# Substitutions in a nanobody designed against ribosomal protein uL29

The target is large ribosomal subunit protein uL29 from Myxococcota.

Target sequence: MKPEDIRGNTVEELAVLEGDLRRRLWKARFDNHTNQLDDTSTIQKLRRDLARVKTILTERRVEAANKE

Starting nanobody, numbered sequentially along the chain: QVQLQESGGGLVQAGGSLTLSCAVSGLTDSPYAMGWFRQAPGKEREFVAAINLLLDKTYYTDSVKGRFTISRDNAKNTVFLQMNSLKPEDTAVYYCAAATPALFGNVDKAEKYDYWGQGTQVTVSS

Backbone model:
């Protein structure tokens, strides 16, 4: 997931995506711990996607506060 | 192992209708998006329609807007493409595709889809 892909979404869409990425990441870590994860690169991809989404949400929160 | 199964293709007269379906099996989690692409003989594969399954948002290429409708079965990883008012230029092999990474804003890029079906032929006679 690239930054420009993420910036084309609304804050509401990104919040839904963040929640789902957190769930998928927890599931992937659990599966890896129990040796059930077939593609170990999954955790790295999810961590990167989640971090990028959180960064963009923070930027938009700061932008909204500056409009006071 | 992940499998996509298209069905519903066939021969139809211009102005007619067909419904394509695509079922995904073998995924541990639901895909984020499913889409339809098509390829006519001698042409490049082109985007037709997609649905973001997390947000229930739909996307269409301009040439099919108002004629085609993509929808989903909430109980299954299955999507449908209702094709109405078919034209001879809609003749192509139609491919179902699925993506596990989120595809916000890039649903029309074939390289963003991880899994592909084998295709179903749609032929519209004049």
């Amino acid at each position: 997931m690239k930054p420009e892909d993420i910036r084309g979404n609304t804050v509401e869409e990104l919040a839904v995506l963040e929640g789902d990425l957190r769930r998928r990441l927890w599931k992937a870590r659990f599966d890896n711990h129990t040796n059930q994860l077939d593609d170990t690169s999954t955790i790295q991809k999810l961590r990167r996607d989640l971090a990028r989404v959180k960064t963009i949400l923070t930027e938009r929160r700061v932008e909204a506060a500056n409009k006071e | 192992q992940v499998q996509l199964q298209e069905s519903g293709g066939g021969l139809v007269q211009a102005g007619g209708s067909l419904t394509l379906s695509c079922a995904v099996s073998g995924l541990t989690d639901s895909p984020y998006a499913m889409g339809w692409f098509r390829q006519a003989p001698g042409k490049e594969r082109e985007f037709v329609a997609a649905i973001n399954l997390l947000l229930d948002k739909t996307y269409y290429t301009d040439s099919v807007k108002g004629r085609f409708t993509i929808s989903r079965d909430n109980a299954k990883n299955t999507v449908f493409l209702q094709m109405n008012s078919l034209k001879p230029e809609d003749t192509a092999v139609y491919y179902c595709a699925a993506a596990t990474p989120a595809l916000f804003g890039n649903v029309d890029k074939a390289e963003k889809y991880d899994y592909w079906g084998q295709g179903t032929q749609v032929t519209v006679s004049s």

All structures and binding outcomes here are computed predictions, and none has been measured in an experiment.

## 1. S30W/Y32E/L55N

In the nanobody's CDR1, Ser30 makes a backbone hydrogen bond to target Arg24, while Tyr32 lies against target Leu17, Asp20 and Arg24 and hydrogen-bonds to the last two. In CDR2, Leu55 rests on target Glu13 and Val16.

The variant scores below the starting design, which remains the baseline. No reliable pose emerges. Replacing an aromatic ring with a negative charge near target Asp20 is a plausible cause, but the substitutions cannot be separated.

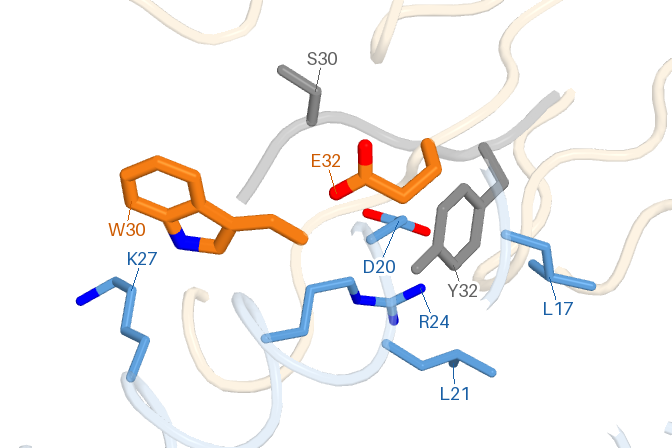
Y32E and S30W near target Leu17, Asp20 and Arg24, with old side chains in gray, new ones in orange and target residues in blue. The close-ups each come from a single predicted structure, whose polar contacts are dashed; the text counts only contacts that most of the models share.

## 2. L55P/K112G

Binder Leu55 covers target Glu13 and Val16, and Lys112 in CDR3 forms a salt bridge with target Asp5.

This pair is predicted to destabilize the complex and is dropped. The binding mode becomes uncertain. Proline may distort CDR2, and glycine cannot make the salt bridge, so either could be responsible.

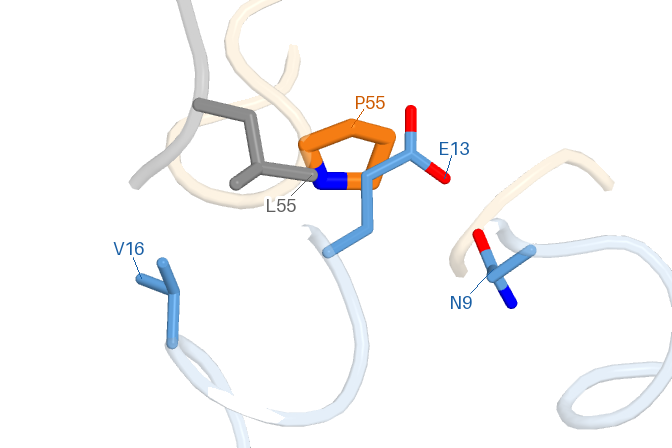
L55P, overlaid on the baseline pose, near target Asn9, Glu13 and Val16.

## 3. D29M/S30K/K57D

Binder Asp29 forms salt bridges with target Arg23 and Arg24, Ser30 bonds to Arg24 through the backbone, and Lys57 in CDR2 grazes target Glu13.

The result scores below the baseline and is discarded, with no dependable pose. Electrostatics could explain it: the arginines lose an acidic partner and gain a lysine neighbor, while a new aspartate sits near target Glu13.

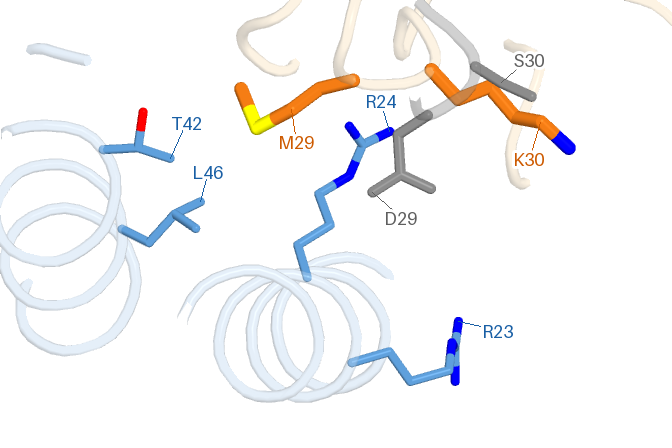
D29M and S30K near target Arg23, Arg24, Thr42 and Leu46.

## 4. L103A

Leu103, in the binder's CDR3, has no persistent contact with the target.

The variant scores level with the baseline and is not kept. Alanine makes no lasting contact either, suggesting that this side chain matters little in the current design.

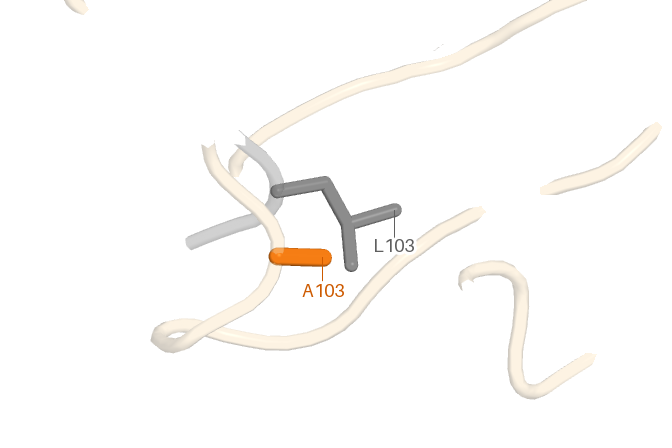
L103A, with no target residue close enough to be drawn.

## 5. F104T

Binder Phe104, also in CDR3, sits against target Asn9 and Leu17.

Threonine leaves predicted stability about where it was, so phenylalanine stays. The variant cannot be placed with confidence, which makes this weak evidence that a small polar residue suits the site.

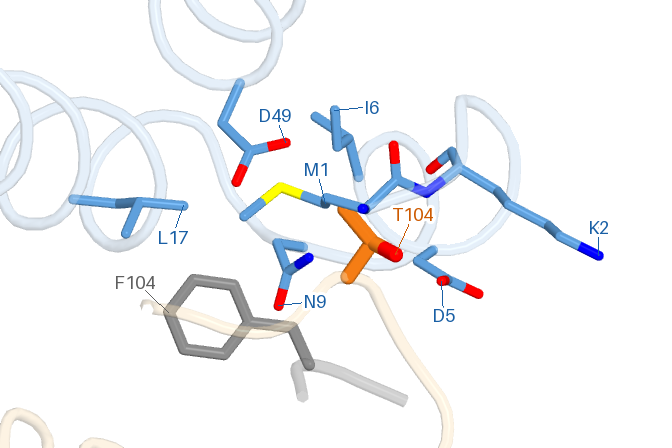
F104T, overlaid on the baseline pose, near target Asp5, Ile6, Asn9 and Leu17.

## 6. D29F/L55F

Binder Asp29 pairs with target Arg23 and Arg24, and Leu55 leans on target Glu13 and Val16.

Together, the substitutions are predicted to stabilize the complex, and this becomes the baseline. Phe29 gives up the salt bridges but spreads across target Arg24, Lys27, Ala28, Thr42 and Leu46. Phe55 keeps the partners that leucine had. The ring at 29 probably buries more nonpolar surface, including the hydrocarbon stems of arginine and lysine, although this step does not isolate its effect.

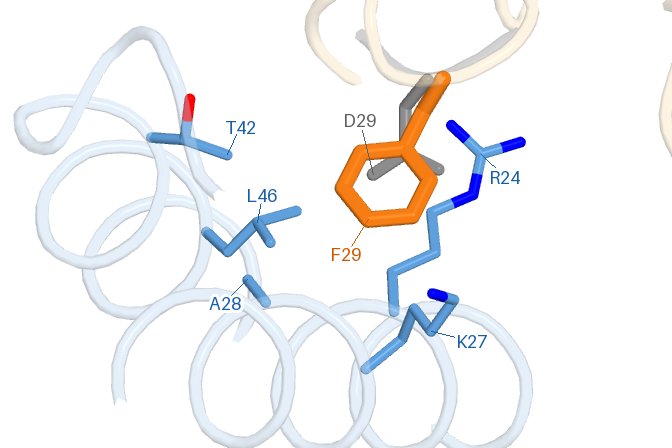
D29F among target Arg24, Lys27, Ala28, Thr42 and Leu46, with the old binder overlaid on the new pose.

## 7. F104W/V107I

In this baseline, binder Phe104 only brushes target Asp5, Ile6, Gly8, Asn9 and Leu17. Val107, further along CDR3, has no stable contact.

Predicted stability hardly moves, and neither substitution is retained. Trp104 settles against target Ile6, Asn9 and Leu17 and makes a main-chain hydrogen bond with Asp5, while Ile107 finds no steady partner. The added contacts bring no net gain.

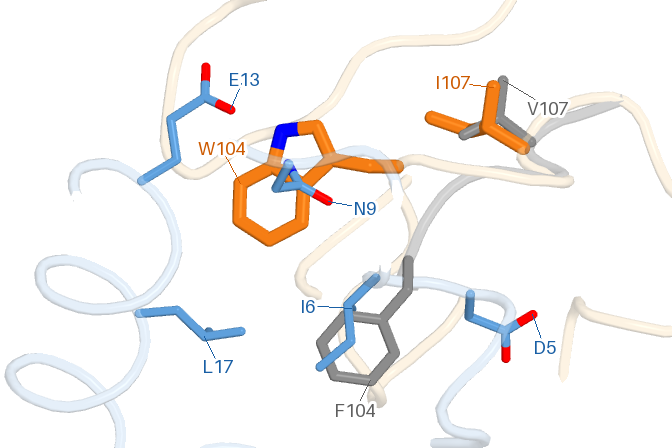
F104W and V107I with target Asp5, Ile6, Asn9 and Leu17, the old binder overlaid on the new pose.

## 8. L54G

Binder Leu54, in CDR2, nestles against Val16, Leu17 and Asp20 on a target helix.

Glycine scores far below the baseline and is rejected, and the pose is no longer well defined. As a lone substitution, this is good evidence that Leu54 matters. Glycine presumably uncovers the hydrophobic patch and may also loosen the loop.

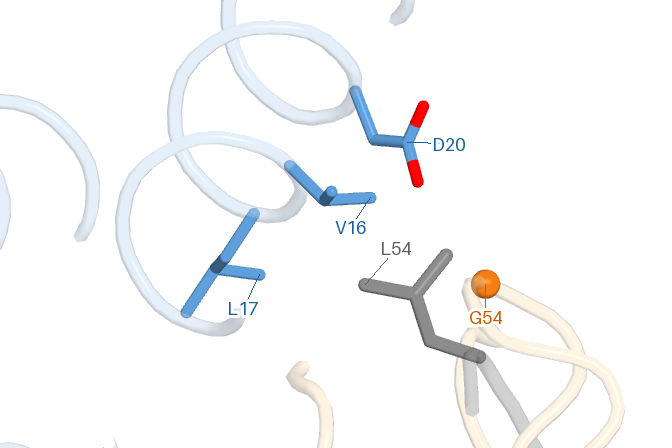
L54G beside target Val16, Leu17 and Asp20.

## 9. F104L

Binder Phe104 has only glancing contact with the target around Asp5, Ile6, Asn9 and Leu17.

Leucine scores above the baseline and is carried forward. Its contacts are also light, but now involve target Leu14, Arg52 and Ile56 along with Asn9 and Leu17. Binder Ala102 gains a backbone hydrogen bond to target Asp49, while Tyr32 stops packing against target Asp20. A smaller, branched side chain may let CDR3 sit more comfortably on this largely aliphatic surface.

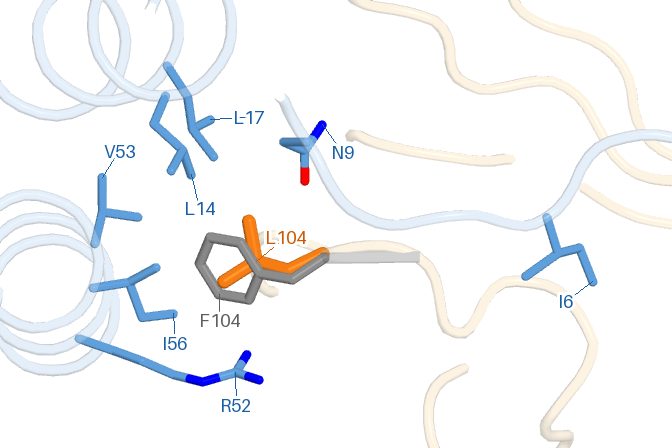
F104L near target Asn9, Leu14, Leu17, Arg52 and Ile56.

## 10. F29L/Y32D/D108T

Binder Phe29 covers the target patch around Arg24 and Leu46. Tyr32 lies on target Leu17, Leu21 and Arg24 and hydrogen-bonds to Asp20 and Arg24. Asp108, in CDR3, has no consistent partner.

The combination is predicted to destabilize the complex severely and is dropped, with no trustworthy pose. As in step 1, an acid replaces Tyr32 beside target Asp20. That makes it a natural suspect, though both steps include other substitutions.

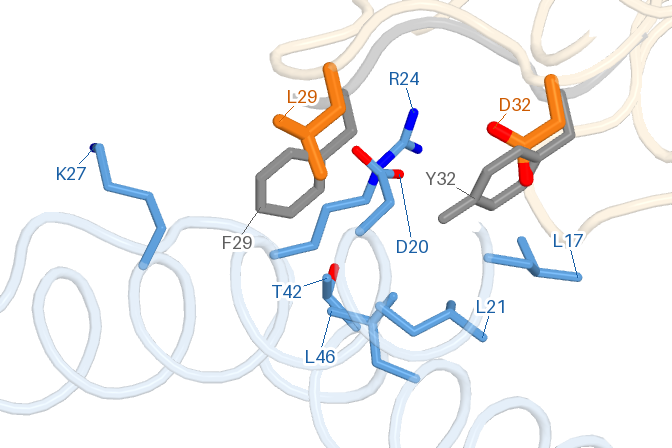
F29L and Y32D, overlaid on the baseline pose, near target Leu17, Asp20, Arg24 and Leu46.

## 11. L103A/L104W

Binder Leu103 skims target Asn9, and Leu104 lightly meets target Asn9, Leu14, Leu17, Arg52 and Ile56.

This variant scores below the baseline, so both leucines stay. Ala103 grazes target Asp5, and binder Tyr32 packs against target Asp20 again. Trp104 presses on target Asn9 and Leu17 but no longer reaches Leu14 or Ile56. The indole may fit less well, or the cost may come from shortening residue 103.

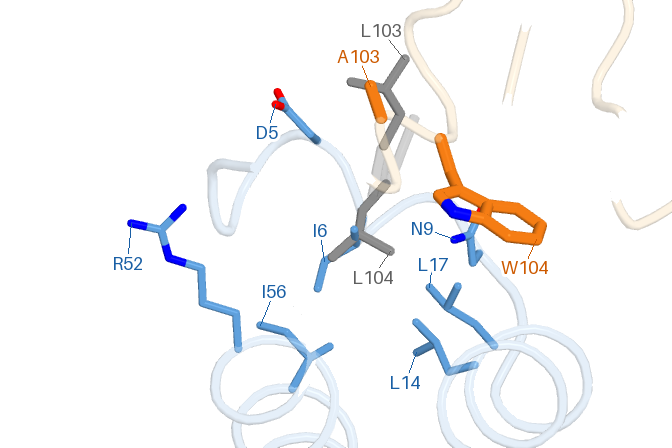
L104W and L103A near target Asp5, Asn9, Leu14, Leu17 and Ile56.

## 12. L103A

The substitution from step 4 is now made beside Leu104. Binder Leu103 has just a faint contact with target Asn9.

This time it scores far below the baseline and is discarded. Ala103 has no steady contact, and the pose shifts. Binder Ala102 loses its bond to target Asp49, Pro101 meets target Met1, Tyr32 regains packing on target Asp20, and Lys112 approaches the like-charged target Lys2. Leu103 may help position CDR3 in this background, since its own contact seems too light to explain the loss.

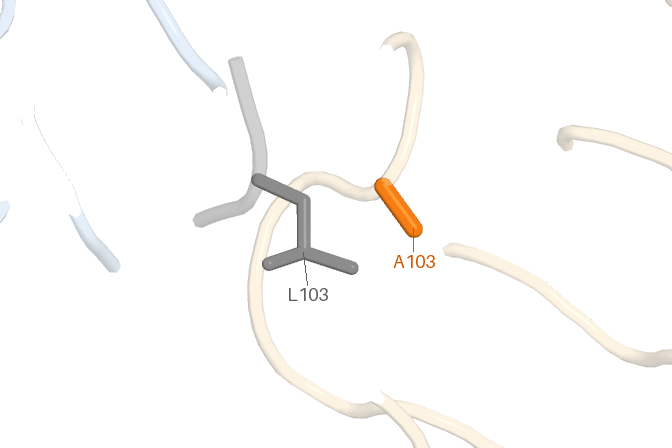
L103A in the Leu104 background, with no target residue near enough to be drawn.

## 13. D108Y

Binder Asp108 makes no sustained contact with the target.

Tyrosine is predicted to destabilize the complex and is not adopted. It finds no stable partner either, and the only contact gained is binder Tyr32 packing on target Asp20. The contacts do not explain this result.

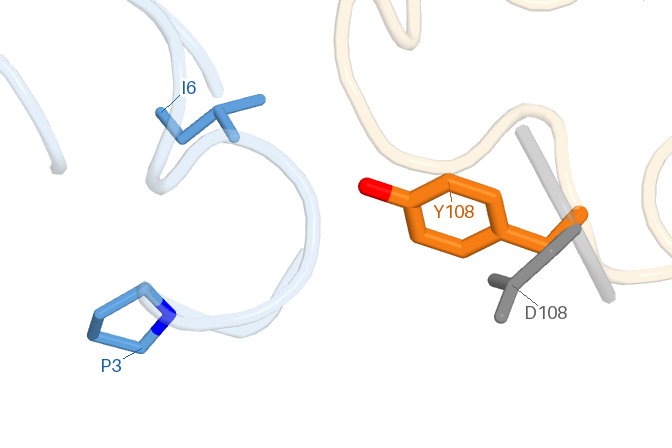
D108Y near target Pro3 and Ile6.

## 14. A33S/L104W

Ala33, in the binder's CDR1, has no regular target contact. Leu104 sits loosely by target Asn9, Leu14, Leu17, Arg52 and Ile56.

The pair scores far below the baseline and is set aside. Ser33 gains no contact, and Trp104 lies on target Ile6, Asn9 and Glu13 in a shifted pose. Binder Ala102 loses its bond to target Asp49, while Tyr32, Pro101 and Lys112 gain contacts with target Asp20, Met1 and Glu4, respectively. Tryptophan may displace the loop, but Ser33 could also contribute.

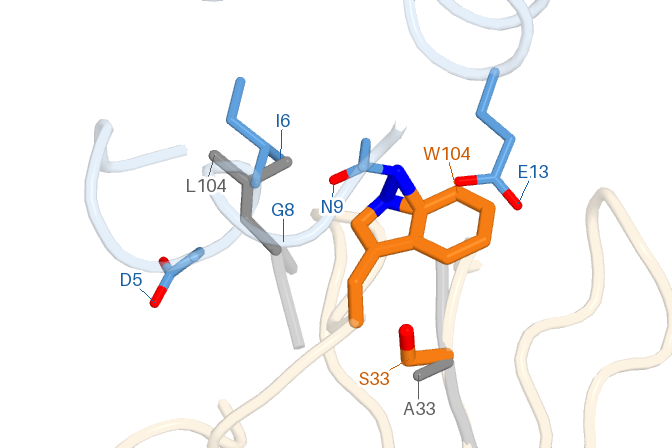
L104W and A33S with target Ile6, Asn9 and Glu13, the old binder overlaid on the new pose.

## 15. P101A

Pro101, in the binder's CDR3, just reaches target Asp49.

Alanine scores on a par with the baseline, and proline is retained. Ala101 brushes target Met1 and Asp49, so the proline ring appears dispensable here.

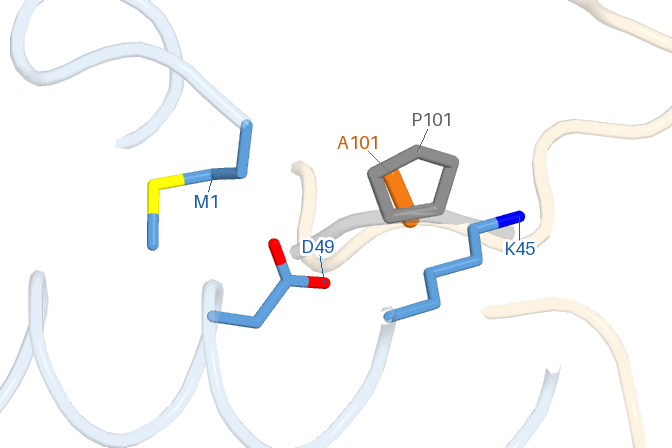
P101A near target Met1, Lys45 and Asp49.

## 16. F29G

Binder Phe29 rests on target Arg24, Lys27, Ala28, Thr42 and Leu46.

A large destabilization is predicted, and phenylalanine stays. No convincing pose is found. Glycine offers neither the ring's packing nor the original aspartate's salt bridges, and probably makes CDR1 more flexible too.

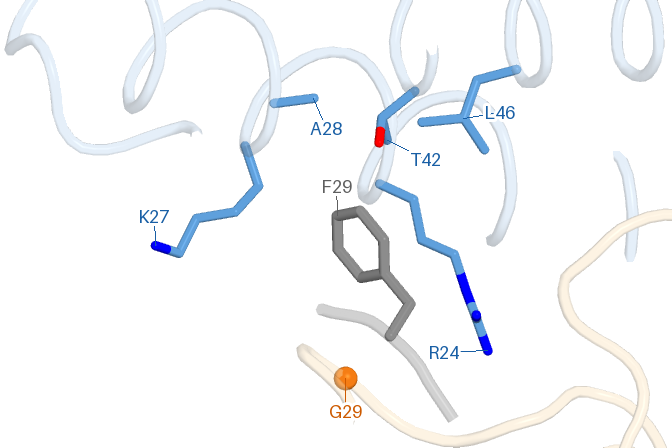
F29G near target Arg24, Lys27, Ala28, Thr42 and Leu46.

## 17. F55L/Y59L/V107I

Binder Phe55 lies against target Glu13 and Val16. Neither Tyr59 in CDR2 nor Val107 in CDR3 touches the target consistently.

The set scores above the baseline and replaces it. The restored Leu55 keeps the same partners, and Leu59 and Ile107 make no steady contact. Elsewhere, binder Leu104 now packs against target Leu14, and Ala102 trades its bond to target Asp49 for contact with Met1. Binder Phe29 loses target Thr42, and Tyr32 loses target Leu21. The benefit may come from a subtle reseating of the loops, but cannot be assigned to one substitution.

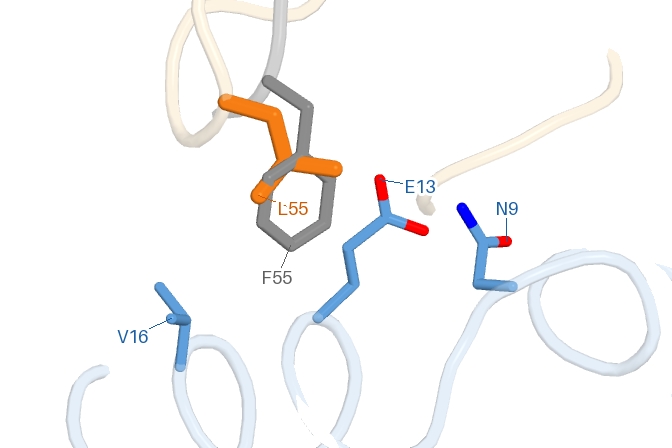
F55L near target Asn9, Glu13 and Val16.

## 18. F29D

Binder Phe29 now contacts target Arg24, Lys27, Ala28 and Leu46.

Returning to aspartate leaves predicted stability essentially unchanged, and the baseline stands. Asp29 restores the salt bridges with target Arg23 and Arg24 and packs against Arg24. In this background, charge pairing and aromatic packing appear to be comparable solutions, which cautions against crediting step 6 to Phe29 alone.

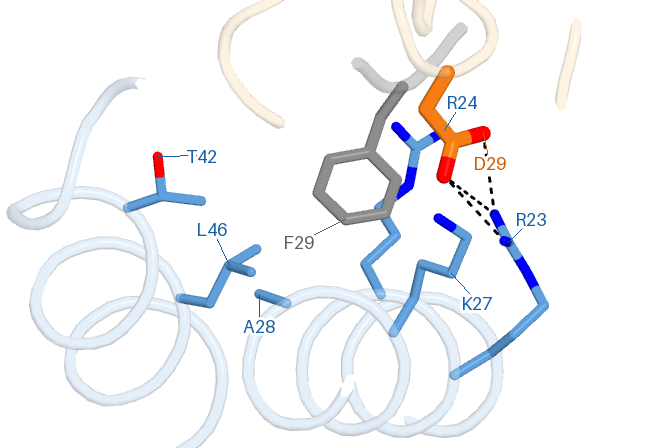
F29D near target Arg23, Arg24, Lys27 and Leu46.

## The final design and what the target favors

The best design comes from step 17 and carries D29F/Y59L/F104L/V107I. It scores far above the start, with a moderately confident predicted interface.

Final sequence: QVQLQESGGGLVQAGGSLTLSCAVSGLTFSPYAMGWFRQAPGKEREFVAAINLLLDKTLYTDSVKGRFTISRDNAKNTVFLQMNSLKPEDTAVYYCAAATPALLGNIDKAEKYDYWGQGTQVTVSS

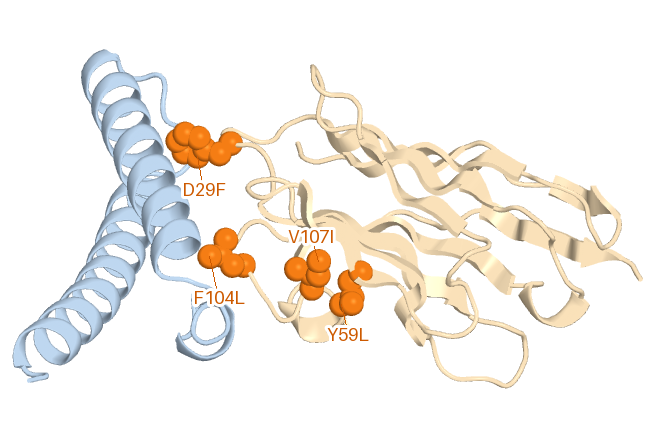
The final complex, with the target in pale blue, the binder in pale orange and side chains that differ from the start as orange spheres.

The predictions favor hydrophobic cover for the target helix running from Glu13 to Ala28. Binder Leu54, on target Val16, Leu17 and Asp20, has the clearest support, and Leu55 extends the cover to target Glu13. Binder Tyr32 combines ring packing with hydrogen bonds to target Asp20 and Arg24, while the Ser30 backbone also engages Arg24. Position 29 needs a side chain that suits the Arg24 region, with phenylalanine and aspartate both serving.

In CDR3, the predictions favor leucine at both 103 and 104. In the final model, binder Leu103 rests on target Asp5, and Leu104 on target Ile6, Asn9, Glu13, Leu14 and Leu17. Polar contacts surround them: the backbones of binder Leu104 and Gly105 bond to that of target Asp5, and Asn106 hydrogen-bonds to target Glu4 and Asp5. Binder Lys112 pairs with those same acids, and Lys57 with target Glu13, although neither lysine is tested alone.

The predictions argue against glycine at binder positions 29 or 54, tyrosine at 108, and alanine at 103 next to Leu104. Acids at 32 or 57 and tryptophan in place of Leu104 also look unfavorable, but that evidence comes only from combined substitutions.